# A nanobody against dihydrolipoamide succinyltransferase

The target was the dihydrolipoamide succinyltransferase component (E2) of a bacterial 2-oxoglutarate dehydrogenase complex.

Target sequence: MKIKLKLPRYGMNMEEATIVKWHKQPGDAIKEGDPLYEMETEKVTQVVEAPGDGTMIEILVEEDGIAEVGQAVCVVESA

Starting nanobody, numbered sequentially along the chain: QVQLQESGGGLVQAGGSLRLSCTYSGQTFGLYEMGWFRQAPGKERETVATITIRGGTAQYADAVKGRFTISRDNAKDTVYLEMNSLKPEDTAVYYCASLKIDFYRGSEINWGQGTQVTVSS

Co-folded model of the target and the binder:
């Protein structure tokens, strides 16, 4: 089943983040807890870990791209 | 959902102190951050202070720095806001808030019912 993963809110004042690095590329296997991407907010750079097992299908927000909280940033296929 | 219960509001004279408490319960898996917000009549709700649950990292609005302290007691599932040197402009309804990390539905802030703080001259 394909699922869009959305940019989560990592702080009550967070509205958006820049994705600075993808740790998974289309075709890569994903295990829960794997680093998925790094994002930079006004305050910190945060590693976002995968919430479950699956496969990376598509990156929707490229490196250096800005995403809003709740915006889909990638598509994964869950087990 | 996380359930929030606020307490400690009331009437206080300028220069006085109050401590607000917020106890959280229910579905707390993934709880990331707690906070206090306030809304004065005719104004937008604004951030007062936030604290991360695991790391205890606090942040404050400029208007309250040096006067207010947010803290947590993870053993009691409670977050506090100690308010000192209170001013009439601190008068507002104060809301406890919680934030869980959610990759599927987007993360929304969950609000308490609010407690009135009134600072008189």
């Amino acid at each position: 089943m394909k699922i869009k993963l959305k940019l989560p809110r990592y702080g009550m004042n967070m509205e958006e983040a820049t994705i600075v690095k993808w740790h998974k590329q289309p075709g890569d296997a994903i295990k829960e807890g794997d680093p998925l991407y790094e994002m930079e907010t006004e305050k910190v750079t945060q590693v976002v870990e995968a919430p479950g097992d699956g496969t990376m299908i598509e990156i929707l927000v490229e490196e250096d791209g800005i995403a809003e909280v709740g915006q889909a940033v990638c598509v994964v296929e869950s087990a | 959902q996380v359930q929030l219960q606020e307490s400690g509001g009331g009437l206080v004279q300028a220069g006085g102190s109050l401590r607000l408490s917020c106890t959280y319960s229910g579905q707390t898996f993934g709880l990331y951050e707690m906070g206090w917000f306030r809304q004065a009549p005719g104004k937008e709700r604004e951030t007062v202070a936030t604290i991360t649950i695991r790391g205890g990292t606090a942040q404050y609005a400029d208007a309250v720095k040096g006067r207010f302290t947010i803290s947590r007691d993870n053993a009691k599932d409670t977050v506090y806001l100690e308010m000192n040197s209170l001013k009439p402009e601190d008068t507002a309804v104060y809301y406890c808030a919680s934030l869980k990390i959610d990759f599927y539905r987007g993360s929304e802030i969950n609000w308490g019912q609010g407690t009135q703080v009134t600072v008189s001259s």

All structures and binding outcomes here were computed rather than measured, so they are only predictions.

## CDR1 beside the target's Met12

The first variant carried Glu33Trp, in the nanobody's CDR1. Glu33 lay against the target's Met12 and hydrogen-bonded to its backbone. Compared with the parent sequence, the best design at each stage, the variant's predicted affinity was far lower. It could not be placed reliably on the target. Tryptophan cannot accept a hydrogen bond as a carboxylate does, and its large ring may have crowded Met12.

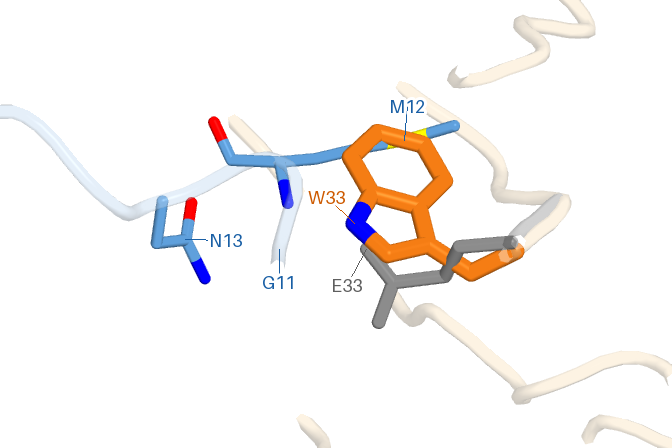
Glu33Trp overlaid on the parent's pose near target Gly11, Met12 and Asn13, with the old side chain gray, the new one orange and target residues blue. Dashes in these pictures mark polar contacts in a single prediction; the text follows the consensus of the predictions, so the two can differ.

## CDR3 along the target's Lys6 to Arg9

Ser107Asn changed a CDR3 serine that rested on the target's Arg9, hydrogen-bonding to it through its own backbone and also bonding to the arginine's backbone. With the parent sequence as the baseline, the mutation left predicted affinity about the same. Asn107 kept the bond to Arg9's backbone, lost the other Arg9 contacts and leaned on the target's Pro8 instead. The exchange seemed roughly even, and Ser107 stayed.

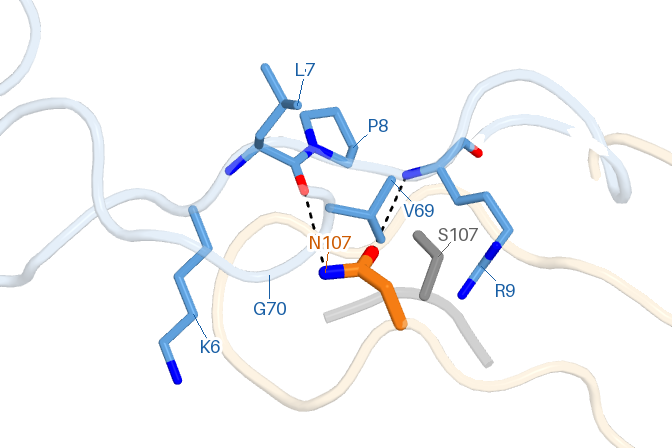
Ser107Asn with nearby target residues, including Pro8, Arg9 and Val69.

Ser107Arg put a long, positively charged side chain in place of the same serine beside the target's Arg9. This variant's modelled affinity sank far below that of the parent sequence, and no dependable binding mode emerged. Arginine probably needed more room than the site offered, and it would have brought like charges together.

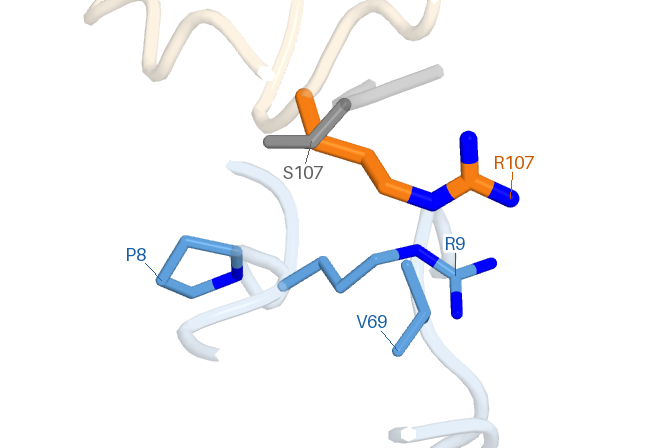
Ser107Arg beside target Pro8, Arg9 and Val69.

Phe103Val shrank a CDR3 side chain that lay against the target's Pro8, Val48 and Pro51, at a position whose backbone hydrogen-bonded to that of the target's Lys6. Binding was expected to increase relative to the parent sequence. Val103 kept the backbone bond and touched both prolines, though it no longer reached Val48. Valine's branched side chain favors an extended backbone, which may have suited pairing with the strand that holds Lys6. The variant became the parent sequence.

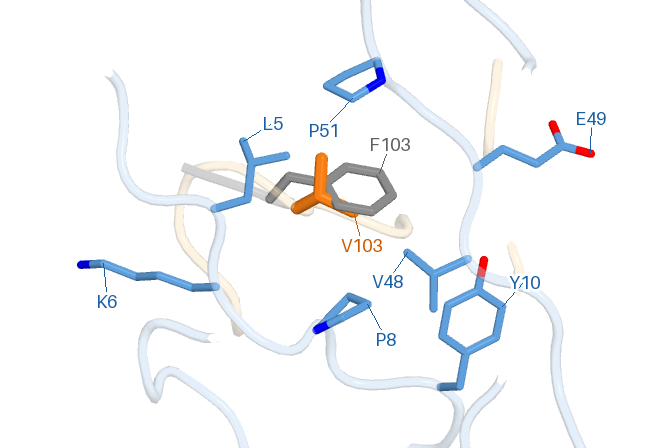
Phe103Val among target residues including Lys6, Pro8, Val48 and Pro51.

## CDR3 from its base to its tip

Ser98Asp introduced a negative charge near the start of CDR3, where the serine only grazed the target's Met12. The variant was predicted to lose much of its affinity, and its position on the target was left uncertain. So faint a contact does not explain the loss. Ser98 may instead have supported the base of the loop, in a space ill suited to a larger, charged group.

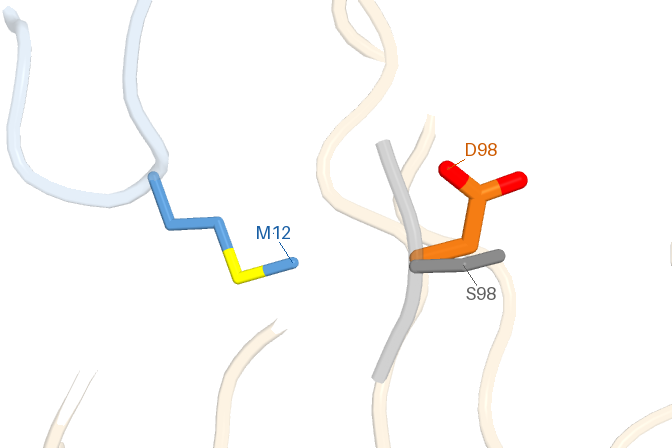
Ser98Asp overlaid on the parent's pose near target Met12.

Leu99Tyr altered the neighboring CDR3 residue, which lay across the target's Arg9, Gly11 and Met12. The variant's computed affinity was higher than that of the parent sequence. Tyr99 kept those contacts and added a hydrogen bond to the backbone of Gly11, although the nanobody's Tyr32 lost touch with the target's Tyr10. Glycine leaves its stretch of backbone exposed, which probably suited a flat ring with a polar tip. This mutation was carried forward alongside Val103.

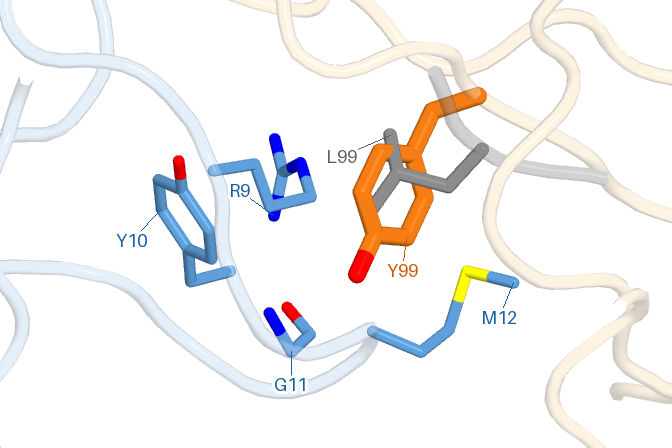
Leu99Tyr against target Arg9, Tyr10, Gly11 and Met12.

Tyr104Leu replaced the CDR3 ring that covered the target's Ile3, Leu5 and Pro51. Against the parent sequence, the mutation lowered predicted affinity. Leu104 merely brushed those residues and the target's Lys4 and Lys6. Leucine matched the patch in being nonpolar, but it apparently lacked the breadth to cover it, so Tyr104 was retained.

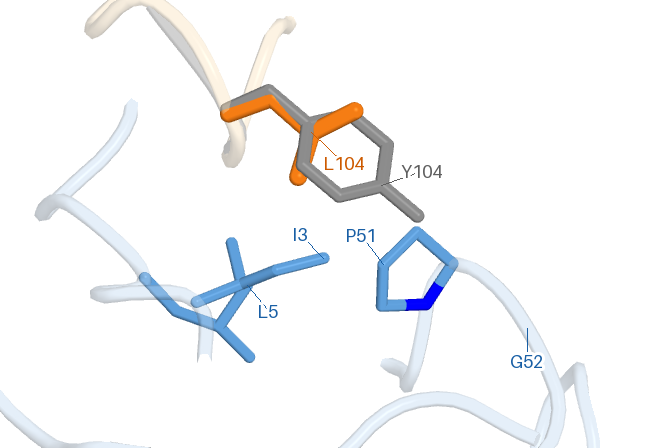
Tyr104Leu near target Ile3, Leu5, Pro51 and Gly52.

Ile109Gly removed a side chain near the end of CDR3 that pressed against the target's Arg9 and Met12. The variant's modelled affinity fell far below the parent's, and no convincing complex was obtained. Glycine likely left one side of Met12 uncovered, and it may also have loosened the base of the loop.

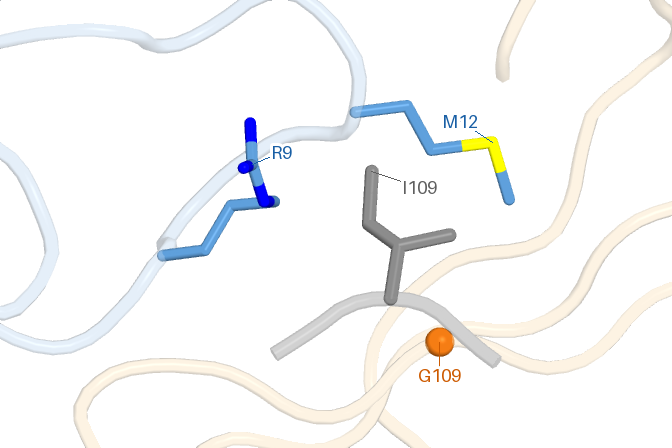
Ile109Gly beside target Arg9 and Met12.

Tyr99Arg exchanged the nanobody's new tyrosine, which spanned the target's Arg9, Gly11 and Met12 and bonded to the Gly11 backbone. Binding was expected to decrease sharply relative to the parent sequence. The variant found no well-defined seat on the target. Both leucine and tyrosine had offered an uncharged, largely hydrophobic surface here, whereas arginine would have set a positive charge between Arg9 and the nonpolar Met12, a plausible cause.

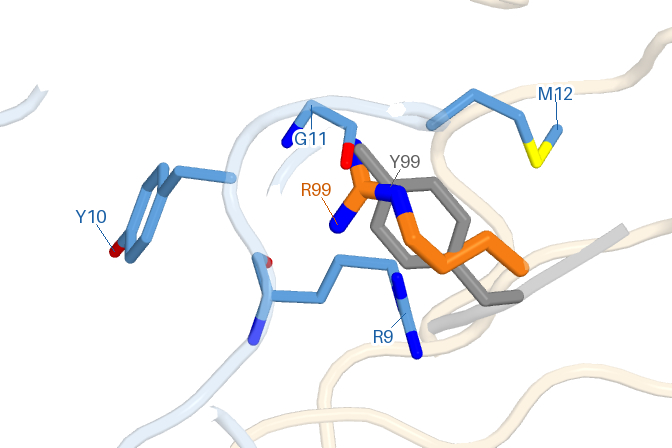
Tyr99Arg overlaid on the parent's pose by target Arg9, Tyr10, Gly11 and Met12.

Ser98Arg placed a positive charge at the CDR3 serine that lightly touched the target's Met12. This variant was predicted to lose a great deal of affinity, again without a trustworthy bound structure. Since aspartate and arginine had fared alike, the sign of the charge was unlikely to be the issue. The position may tolerate neither added bulk nor charge, and these variants could not separate the two.

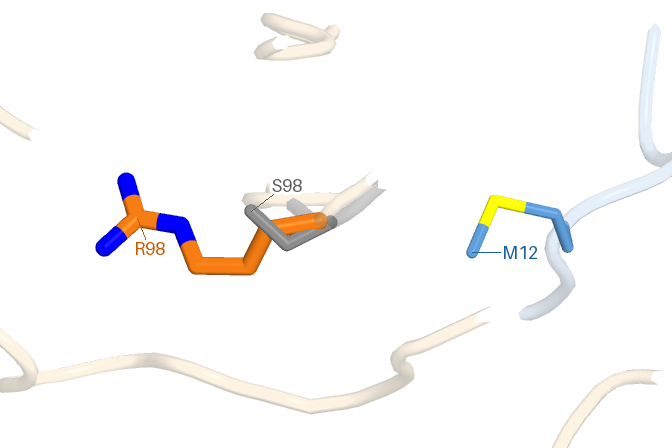
Ser98Arg overlaid on the parent's pose near target Met12.

Ser107Gly removed the side chain of a nanobody serine that, in the current parent, touched the target's Pro8 and Arg9 and was hydrogen-bonded to Arg9. The variant's predicted affinity was higher than that of the parent sequence. Gly107 kept only the bond from its own backbone to Arg9. However, the nanobody's Gly106 now paired backbone to backbone with Arg9, and Tyr32 regained the target's Tyr10. Glycine can adopt backbone angles that are costly for other residues, which may have let the loop settle closer. Gly107 joined Tyr99 and Val103 in the parent sequence.

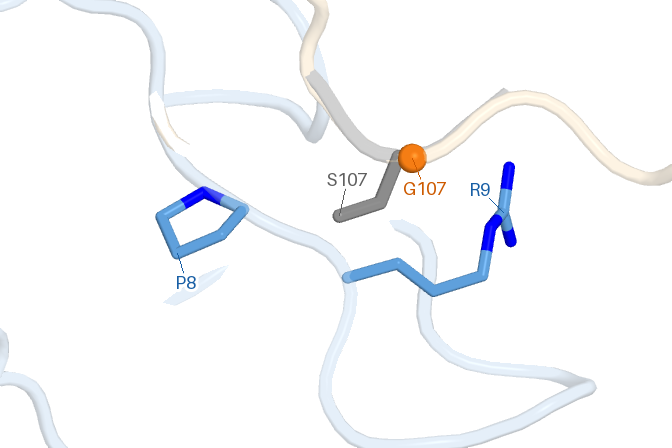
Ser107Gly beside target Pro8 and Arg9.

Gly107Lys put a long, charged side chain on that glycine, whose backbone bonded to the target's Arg9. With the parent sequence as the baseline, the mutation greatly lowered computed affinity. Lys107 lost the bond and lay against the target's Val69. The nanobody's Tyr99 also gave up its contacts with Tyr10 and Gly11 and bonded to the Arg9 backbone instead, while Ile101 picked up Pro8. As with arginine here, length and positive charge seemed unwelcome beside Arg9, and the disturbance spread through CDR3.

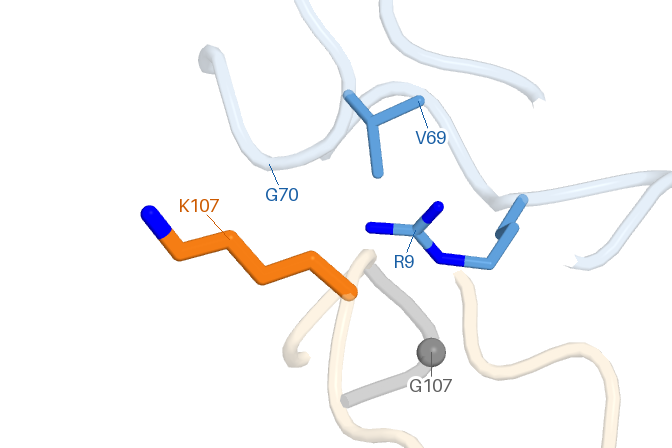
Gly107Lys near target Arg9, Val69 and Gly70.

## The Met12 pocket and the surrounding surface

Gly35Trp added a bulky ring at the end of CDR1, where the glycine made only glancing contact with the target's Met12. The variant's predicted affinity dropped far below the parent's, and no reliable arrangement of the two proteins was found. Met12 sat in a pocket lined by the nanobody's Glu33, Phe37, Thr50, Ala97, Tyr99 and Ile109. Tryptophan probably took up space that the methionine needed.

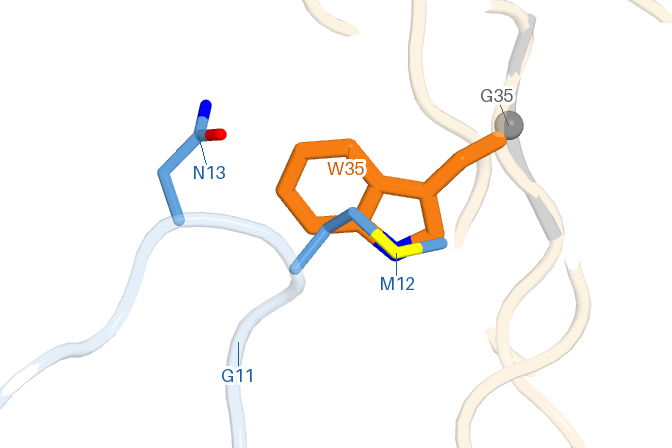
Gly35Trp overlaid on the parent's pose by target Gly11, Met12 and Asn13.

Tyr104His offered a different aromatic ring at the CDR3 position resting on the target's Ile3, Leu5 and Pro51. Binding was expected to decrease steeply relative to the parent sequence, and the variant had no clear bound position. Histidine is smaller and more polar than tyrosine. Taken with the milder predicted loss for leucine, this suggested that the patch needed both breadth and hydrophobic character.

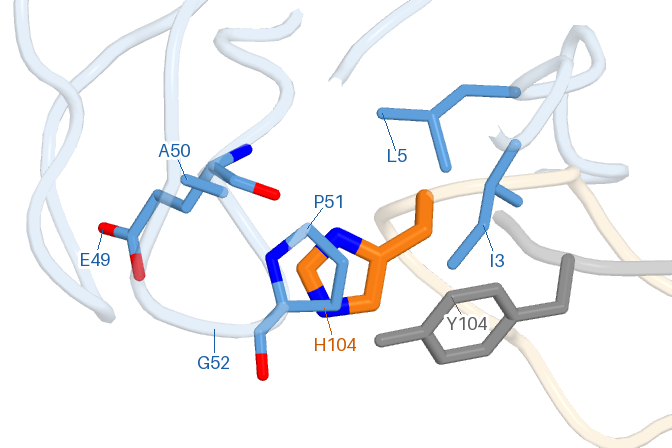
Tyr104His near target residues including Ile3, Leu5 and Pro51.

Arg105Asn removed a positive charge from a CDR3 residue that just skimmed the target's Lys6. The variant was predicted to keep roughly the affinity of the parent sequence. Asn105 touched Lys6 just as faintly, so neither side chain appeared to contribute much, and any relief of repulsion from the lysine brought no evident benefit. Arg105 stayed.

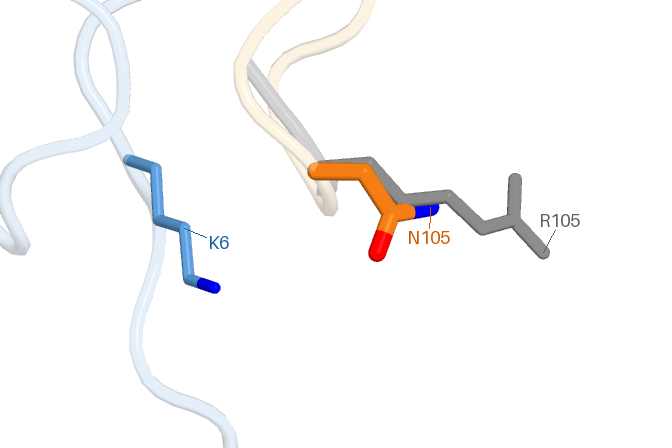
Arg105Asn beside target Lys6.

Gly35Ile gave the CDR1 glycine that grazed the target's Met12 a branched, nonpolar side chain. The variant's modelled affinity was far lower than that of the parent sequence. Ile35 did press against Met12, but the nanobody's Glu33 stopped doing so, and its framework residue Thr47 lost both its packing and its hydrogen bond with the target's Asn13. Isoleucine, like tryptophan, probably kept Met12 from seating properly. A new hydrophobic contact can cost more than it brings if it displaces its partner.

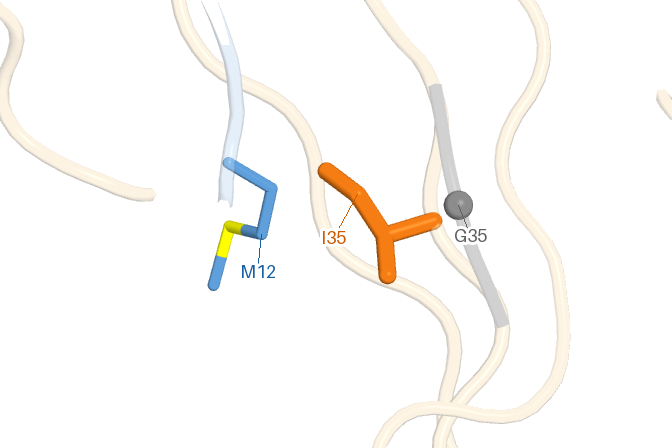
Gly35Ile beside target Met12.

Gln59Lys changed a CDR2 glutamine that hydrogen-bonded to the target's Lys43. Relative to the parent sequence, the mutation kept predicted affinity near baseline. Lys59 made no lasting contact with the target. The lost bond was probably worth little, as is common for polar contacts exposed to water, and the parent kept Gln59.

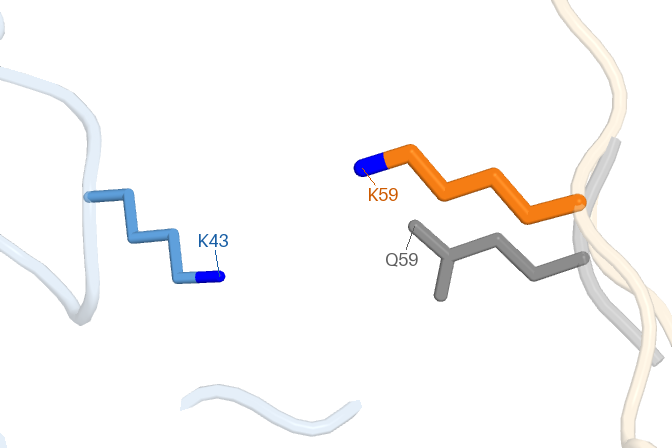
Gln59Lys near target Lys43.

## The resulting nanobody

The best design carried Leu99Tyr, Phe103Val and Ser107Gly, all in CDR3. It was predicted to bind far better than the starting nanobody, and its interface was modelled with confidence.

Final sequence: QVQLQESGGGLVQAGGSLRLSCTYSGQTFGLYEMGWFRQAPGKERETVATITIRGGTAQYADAVKGRFTISRDNAKDTVYLEMNSLKPEDTAVYYCASYKIDVYRGGEINWGQGTQVTVSS

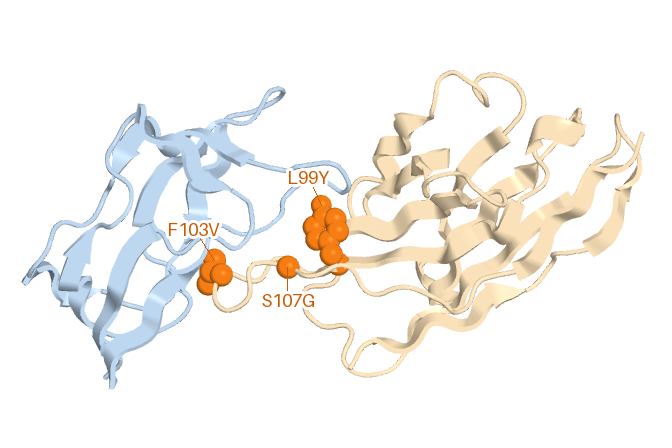
The whole final complex, with the target pale blue, the nanobody pale orange and the side chains that differ from the start as orange spheres.

## What the predictions favor

The predictions favored an open, snugly lined pocket for the target's Met12. On the nanobody, that meant glycine at 35 to leave room, glutamate at 33 to bond with the Met12 backbone, and a hydrophobic side chain such as isoleucine at 109. Phe37, Thr50 and Ala97 also lined the pocket and Thr47 held the target's Asn13, though none of these was varied.

Along the target's Arg9 to Met12 loop, the models preferred tyrosine at nanobody position 99, with its hydrogen bond to the Gly11 backbone. They also preferred glycine at 107, with which the backbones of both Gly106 and Gly107 bonded to Arg9. By the target's Lys6, compact valine at 103 did better than phenylalanine, while the Ile3, Leu5 and Pro51 patch called for a broad, mostly hydrophobic ring such as Tyr104. Nanobody positions 59 and 105 each tolerated the substitution tried.

The predictions argued against bulk at 33 or 35, larger charged residues in place of Ser98, long positive side chains at 99 or 107, and smaller side chains at 104 or 109. Light contact did not make a position free to change: Gly35 and Ser98 hardly touched the target, yet every replacement tried there was predicted to weaken binding severely.